# Designing an antibody against a Campylobacter Mod protein

The target is the Campylobacter type III restriction-modification system EcoPI enzyme Mod, possibly just one domain of it. Its site is largely helical, mixing charged and hydrophobic side chains with a few loop residues.

Target sequence: MTALLTTFAVYDGIKLTDEPKRVDLEGYEGYYAQKKLYLINENFNGKNLKALVEKIDSDKEFAPEKIVIYEPSFESSRWRELDEVIKNYANKKNLQISLIARH

Starting antibody Fv, heavy and light chains: VH: QVQLVQSGAEVKKPGASVKVSCKASGYTFTSYNIHWVRQAPGQGLEWMGEIIPNDGTTNYNEKFNTRVTMTRDTSTSTVYMELSSLRSEDTAVYYCVLDGLAKLEIYGAYWGQGTTVTVSS VL: DIQLTQSPSFLSASVGDRVTITCSASTSLLLMEWYQQKPGKAPKLLIYTTDKLASGVPSRFSGSGSGTEFTLTISSLQPEDFATYYCHQDLYLPLTFGQGTKLEIK

Computed backbone of the complex, before any changes:
């Protein structure tokens, strides 16, 4: 677990005993705890975004209400696509999911 | 076990209105959006709009925005679609559609049986 | 509005054939759905999120694609597969359907 992930998790009030679990999104590693998903690694792409949507759709143990990205790891076009897709998908499925960028 | 049961066929004259009902069962009514889709004879599928049943929010296809009203009654788990100022080209089968999540055992989309609306003079 | 254009509009094939239907989108899409509709019946969802089978759909059906080009494939056509097939995007309002591909068994 990187220092960056630990910092974001502590900022969100995640207990040290509830370390975020690794989540594979077609070869991209995210981290999930307490309905928060952390996307901090570089190279998030369209395959990973599709995998994210599929996991929200099909995995009973995966119901993020907040998705936190490390903004320096994302190109602006990728960030806009992620934001748009998640907003539209959440609206379509009657879900509440917010996207938050952190430095 | 999920069921969408629609009201029966209607015959209308141009200029009239029609209100089609769709009664939902087998799931938590307020948890899923309901869409309305129509199909004119021999034609493809056309999305008319959606209603979010927990708060009644609607999004309409611009083509119908001035003529369509979608409502719901949470006490009877029923949604309604009303189309006004009917024209002959509104002759179609009208479907209500549930958009579900695979993980909730409401797999994919569920469609009502359809309601035939015929508009003729 | 996102336009979906299917090819071919009409297809005749024999039982046991491999059939492929394409759907071209007017803009890049992340996801595509496919529906089957038999005469006098409501459409039935076959494929969601581009390549996942809906519940109860036989494994001879598959979906693929990305960007602007998507396909539905039936690996070994059966008599019950006579139907019209529609691609559908349900992420961007207004939701839209392809014009349909009518498949006849010969």
């Amino acid at each position: 677990m990187t220092a960056l992930l630990t910092t974001f998790a502590v900022y969100d009030g995640i207990k040290l005993t509830d370390e975020p679990k690794r989540v594979d999104l077609e070869g991209y590693e995210g981290y999930y705890a307490q309905k928060k998903l952390y996307l901090i690694n570089e190279n998030f792409n369209g395959k990973n975004l599709k995998a994210l949507v599929e996991k929200i759709d099909s995995d009973k143990e995966f119901a993020p209400e907040k998705i936190v990205i490390y903004e320096p790891s994302f190109e602006s076009s990728r960030w806009r696509e992620l934001d748009e897709v998640i907003k539209n998908y959440a609206n379509k499925k009657n879900l509440q999911i917010s996207l938050i960028a952190r430095h | 076990q999920v069921q969408l049961v629609q009201s029966g066929a209607e015959v209308k004259k141009p200029g009239a209105s029609v209100k089609v009902s769709c009664k939902a069962s087998g799931y938590t009514f307020t948890s899923y959006n309901i869409h309305w889709v129509r199909q004119a004879p021999g034609q493809g599928l056309e999305w008319m709009g959606e209603i979010i049943p927990n708060d009644g929010t609607t999004n309409y296809n611009e083509k119908f925005n001035t003529r369509v009203t979608m409502t719901r009654d949470t006490s009877t788990s029923t949604v309604y679609m009303e189309l006004s100022s009917l024209r002959s080209e509104d002759t179609a089968v009208y479907y209500c559609v549930l958009d579900g999540l695979a993980k909730l055992e409401i797999y994919g989309a569920y469609w009502g049986q359809g309601t035939t609306v015929t508009v003729s003079s | 509005d996102i336009q979906l254009t299917q090819s071919p509009s009409f297809l005749s094939a024999s039982v046991g054939d491999r059939v492929t239907i394409t759907c071209s989108a007017s803009t890049s899409l992340l996801l595509m759905e496919w529906y089957q509709q038999k005469p006098g019946k409501a459409p039935k969802l076959l494929i969601y999120t581009t390549d996942k089978l809906a519940s109860g759909v036989p494994s001879r059906f598959s979906g693929s694609g990305s960007g602007t080009e998507f396909t539905l494939t039936i690996s070994s056509l059966q008599p019950e597969d006579f139907a019209t097939y529609y691609c559908h995007q349900d992420l961007y309002l207004p939701l839209t359907f392809g014009q349909g591909t009518k498949l006849e068994i010969k």

The site spans roughly target G46 to A63 and E81 to L95. Antibody positions are numbered sequentially along each chain and always marked heavy or light; all other residues belong to the target.

Every structure here is modelled, and every binding outcome is predicted from a computed interface score, not measured. Each design is made from the running best and compared with it.

## What follows from heavy K to E at position 103 and light L to Y at position 30?

The design is predicted to bind far worse. Heavy K103 hydrogen-bonds to the backbones of I56 and F62, while light L30 lies against G46, L49, K50 and V85. Glutamate cannot donate those bonds, a plausible cost, though either mutation could be responsible.

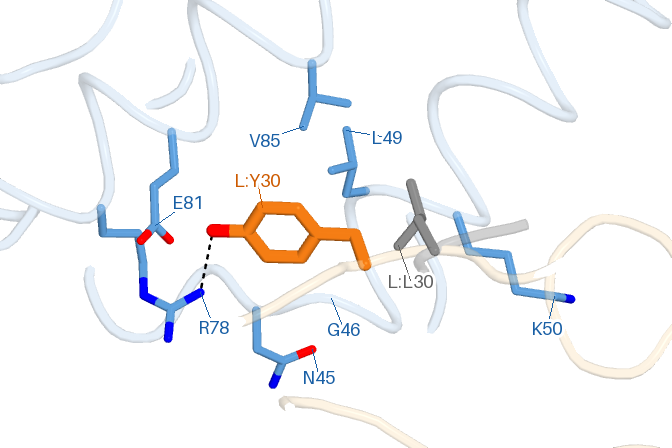
Light L to Y at position 30 near target L49, K50 and V85, with the old side chain gray, the new orange and the target blue. Dashes in these pictures mark polar contacts in a single prediction; the text follows the consensus of the predictions, so the two can differ.

## How do heavy G to H at position 100 and light L to I at 30, Y to T at 48 and Y to N at 92 fare?

Together they are far inferior by the score. Originally, the heavy G100 backbone bonds to K93, light L30 sits by L49 and V85, light Y48 grazes D57 and light Y92 rests on E84. The variant has no reliable pose to separate the effects.

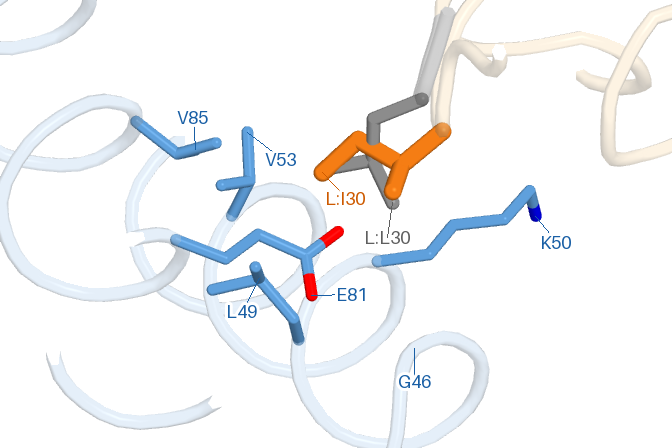
Light L to I at position 30 near target L49, K50 and V85.

## What about heavy K to L at position 103 with light Y to W at position 48?

Predicted binding is much worse. Leucine cannot reproduce the side-chain hydrogen bonds of heavy K103, and tryptophan adds bulk near D57. Both replacements of this lysine accompany large losses, although neither is tested alone.

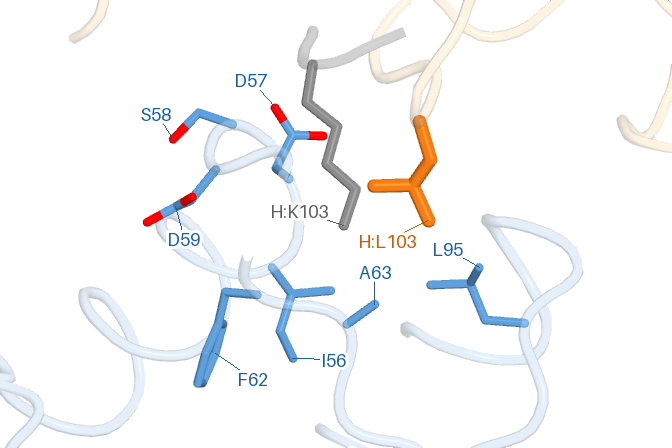
Heavy K to L at position 103, overlaid on the earlier pose near target I56, D57 and F62.

## What does heavy N to Q at position 33 do?

This design is predicted to bind far worse. Heavy N33, in CDR-H1, hydrogen-bonds to the backbones of N91 and K92. Glutamine offers the same amide one carbon farther out, so reach probably matters as much as chemistry.

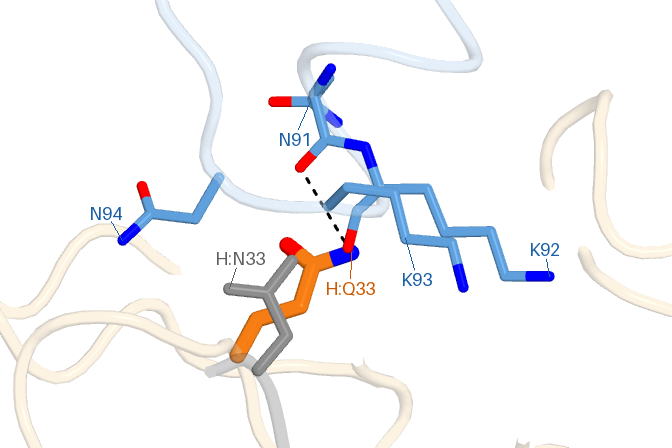
Heavy N to Q at position 33 near target N91 and K92.

## How do heavy L to A at position 101 and A to E at position 102 compare?

By the score, the pair is greatly inferior. In CDR-H3, heavy L101 contacts D57, K93 and L95, and heavy A102 pairs its backbone with D57. Lost hydrophobic packing and an acid beside D57 may both contribute.

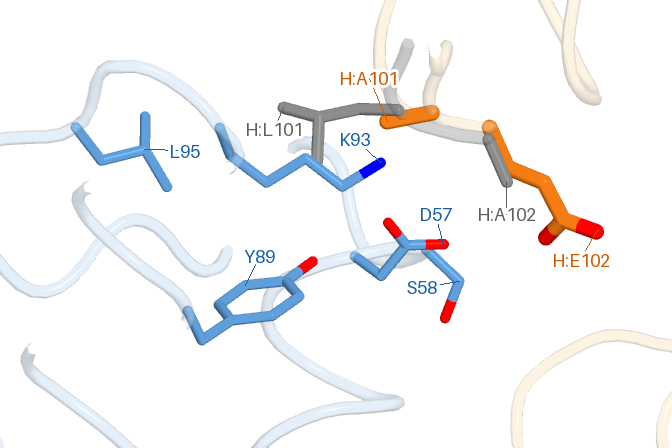
Heavy L to A at position 101 and A to E at 102 near target D57, K93 and L95.

## What happens with light Y to S at position 92?

The design is predicted to bind much worse. Light Y92, in CDR-L3, leans on E84, which serine may be too short to reach. That modest contact does not readily explain so large a loss.

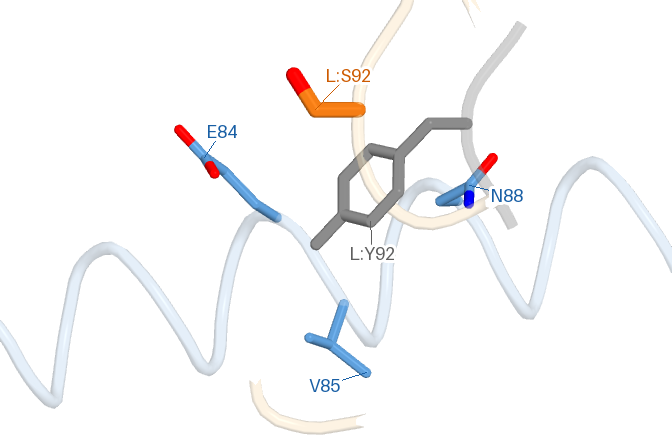
Light Y to S at position 92 near target E84, V85 and N88.

## What comes of heavy D to Y at position 99 and light D to H at position 90?

The result is far inferior by the score. Heavy D99 forms a salt bridge with K93, and light D90 with K92. Rings replace both acids, so lost charge or added bulk at either position could be the cause.

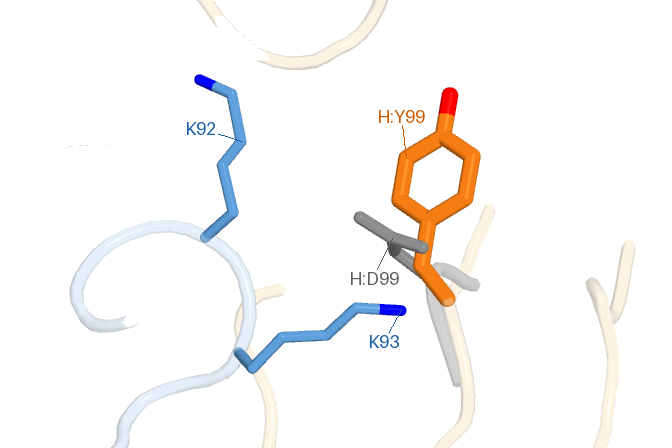
Heavy D to Y at position 99 near target K92 and K93.

## How do heavy N to M at position 33, G to N at 100 and L to R at 101 fare with light Y to N at 92?

The combination is predicted to bind far worse, and its placement is uncertain. Methionine lacks the amide that bonds to N91 and K92, while arginine brings positive charge near K93. Asparagine enlarges heavy G100 and shrinks light Y92, leaving several possible causes.

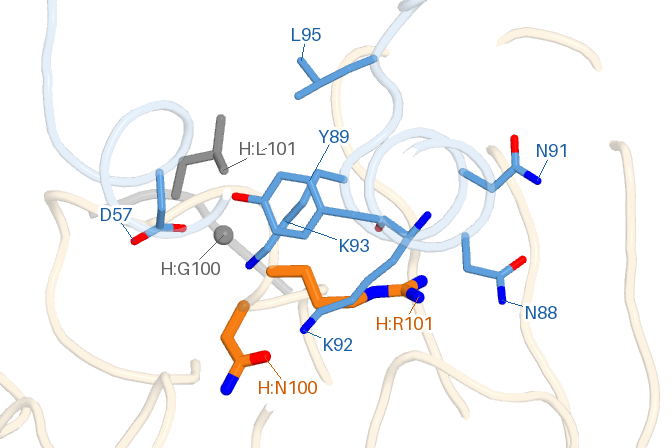
Heavy L to R at position 101 and G to N at 100, overlaid on the earlier pose near target D57, K92 and K93.

## What about heavy A to E at position 102 with light L to P at position 30?

This design is inferior by the score. Heavy E102 keeps the backbone pairing with D57 and adds a hydrogen bond, but puts two negative charges together. Light P30 retains L49 and V85 while losing G46 and K50, and light L91 loses N88 and Y89. Repulsion and thinner packing may outweigh small gains elsewhere.

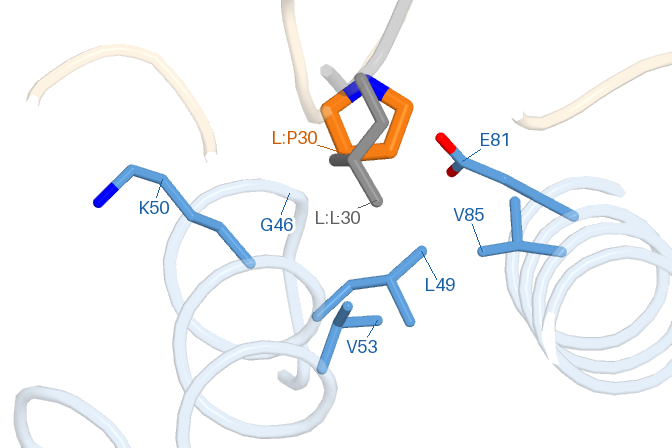
Light L to P at position 30 near target G46, L49, K50 and V85.

## What follows from heavy I to H at position 52 and light L to E at position 91?

Modelled binding becomes far worse. Heavy I52 only brushes N94, whereas light L91 nestles against V85, N88 and Y89. Charge on that largely hydrophobic patch is a likely cost, though the histidine may contribute.

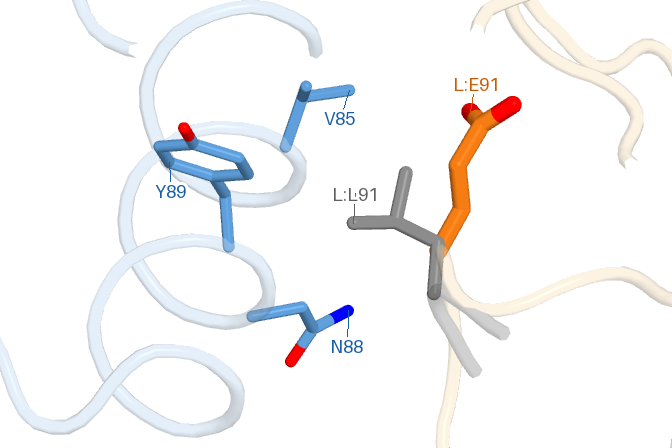
Light L to E at position 91 near target V85, N88 and Y89.

## What does light L to S at position 30 do?

Alone, this mutation is predicted to make binding much worse. Small, polar serine probably cannot cover the surface around L49 and V85 as leucine does, suggesting that this CDR-L1 position needs hydrophobic bulk.

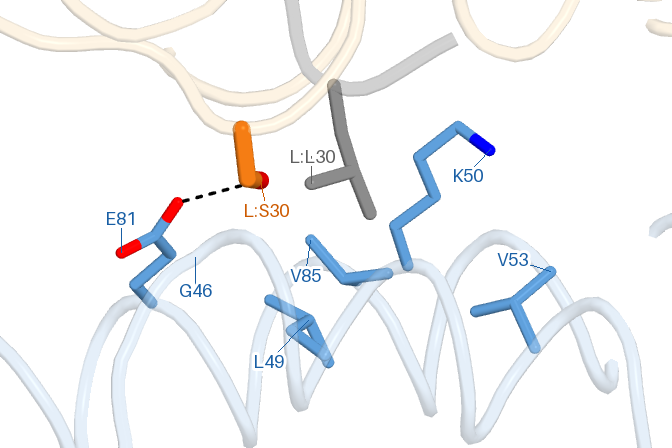
Light L to S at position 30 near target L49, K50 and V85.

## What happens with light D to S at position 90?

The design is predicted to bind better and becomes the running best. Light S90 trades the salt bridge to K92 for a hydrogen bond, and light E33 gains a salt bridge to that lysine. A small neutral residue may let K92 pair with the other acid.

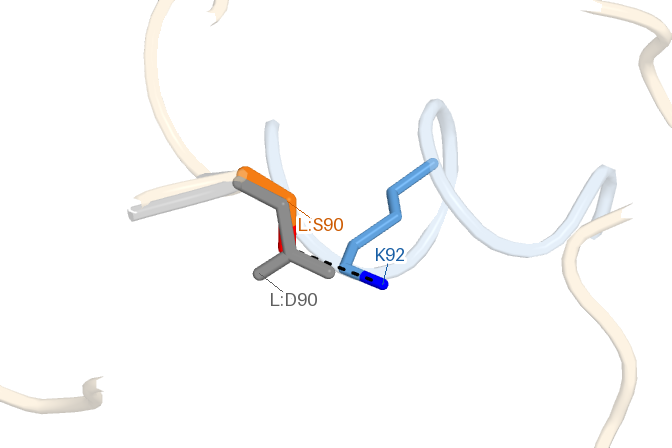
Light D to S at position 90 near target K92.

## How does heavy N to S at position 54 compare?

The two designs are about level by the score, so the running best stands. Heavy N54 has only a marginal contact with N94, and serine has no consistent one. Light K52 also leaves E54, apparently at little cost.

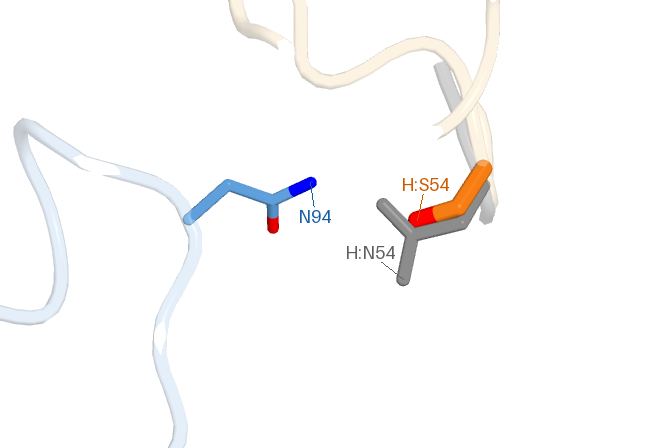
Heavy N to S at position 54 near target N94.

## What comes of light S to K at position 90?

This design is predicted to bind far worse. Light S90 accepts a hydrogen bond from K92; a long, positive lysine would probably crowd and repel that partner. Serine stays.

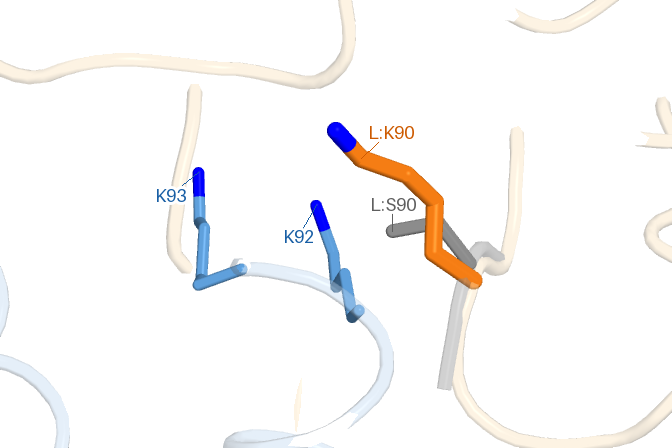
Light S to K at position 90, overlaid on the earlier pose near target K92 and K93.

## How do light L to V at position 29 and L to F at position 30 fare?

The pair is superior by the score, and both are carried forward. Light position 29 makes no lasting contact before or after. Light F30 keeps L49, K50 and V85 and exchanges G46 for E81, while light S90 loses its packing on K92. The ring may cover this patch more fully, but its effect is not isolated.

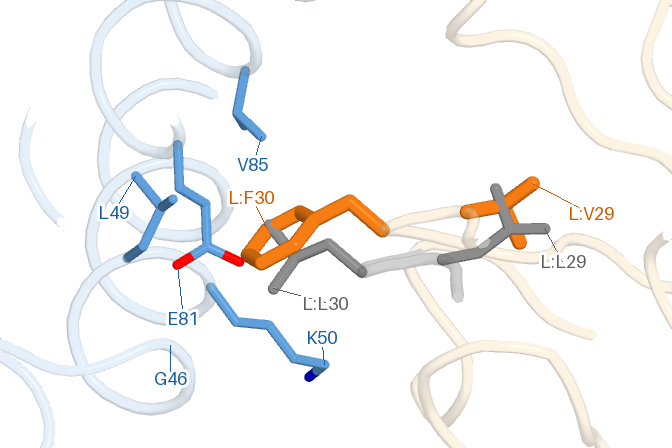
Light L to V at position 29 and L to F at 30 near target L49, K50, E81 and V85.

## What about heavy I to K at position 52, L to M at 101 and A to R at 102, with light A to E at 54?

The design is predicted to bind better, and all four mutations are kept. Heavy K52 replaces a faint touch on N94 with hydrogen bonds to the side chain and backbone of N91. Heavy M101 reaches I56, K93 and L95, where leucine in the running best meets only K93.

Heavy R102 preserves the backbone pairing with D57 and adds a salt bridge to it, despite the like charge of nearby K93. Light position 54 stays clear of the target. The heavy mutations plausibly drive the gain, but none can be credited alone.

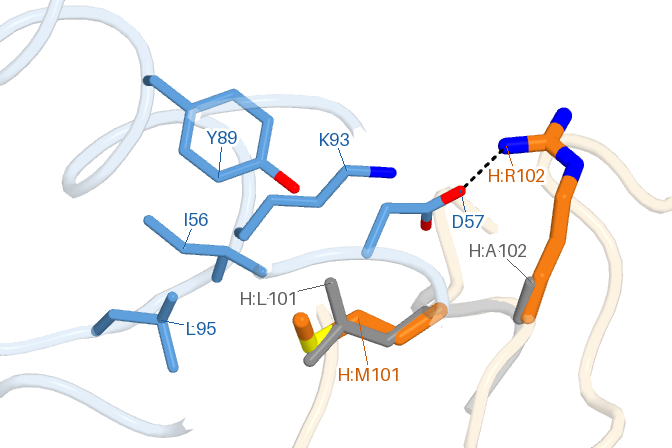
Heavy L to M at position 101 and A to R at 102 near target I56, D57, K93 and L95.

## The final design

This last design is the overall best, predicted to bind far better than the start, with a confidently modelled interface. It carries heavy K52, M101 and R102, and light V29, F30, E54 and S90.

Final sequence: VH: QVQLVQSGAEVKKPGASVKVSCKASGYTFTSYNIHWVRQAPGQGLEWMGEIKPNDGTTNYNEKFNTRVTMTRDTSTSTVYMELSSLRSEDTAVYYCVLDGMRKLEIYGAYWGQGTTVTVSS VL: DIQLTQSPSFLSASVGDRVTITCSASTSVFLMEWYQQKPGKAPKLLIYTTDKLESGVPSRFSGSGSGTEFTLTISSLQPEDFATYYCHQSLYLPLTFGQGTKLEIK

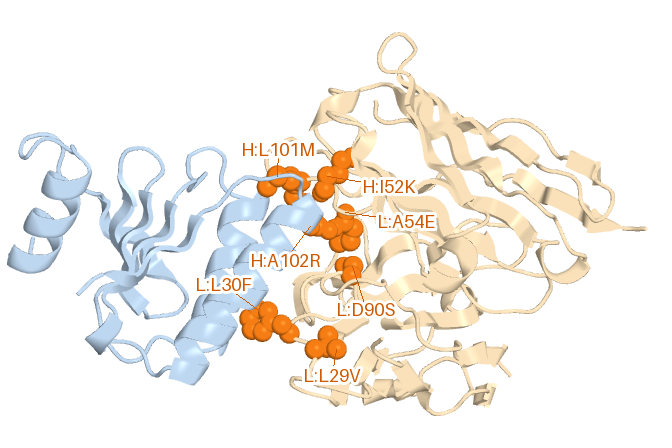
The final complex, with the target pale blue, the binder pale orange and side chains changed from the start as orange spheres.

## What this target wants

The predictions favor hydrophobic cover around L49, V85 and Y89, supplied by light F30 and L91, and around I56 and L95, supplied by heavy M101. They also favor keeping light Y92, though its role is unclear.

The polar contacts appear to need matched reach and charge. Heavy N33 and K52 donate hydrogen bonds around N91, and heavy K103 to the I56 and F62 backbones, while heavy R102 complements D57. Target K92 and K93 pair with the acids heavy D99 and light E33, with small, neutral light S90 alongside.

The clearest things to avoid, from single mutations, are glutamine at heavy 33, serine at light 30 or 92, and lysine at light 90. Combined mutations also argue, less firmly, against acids at heavy 102, heavy 103 and light 91.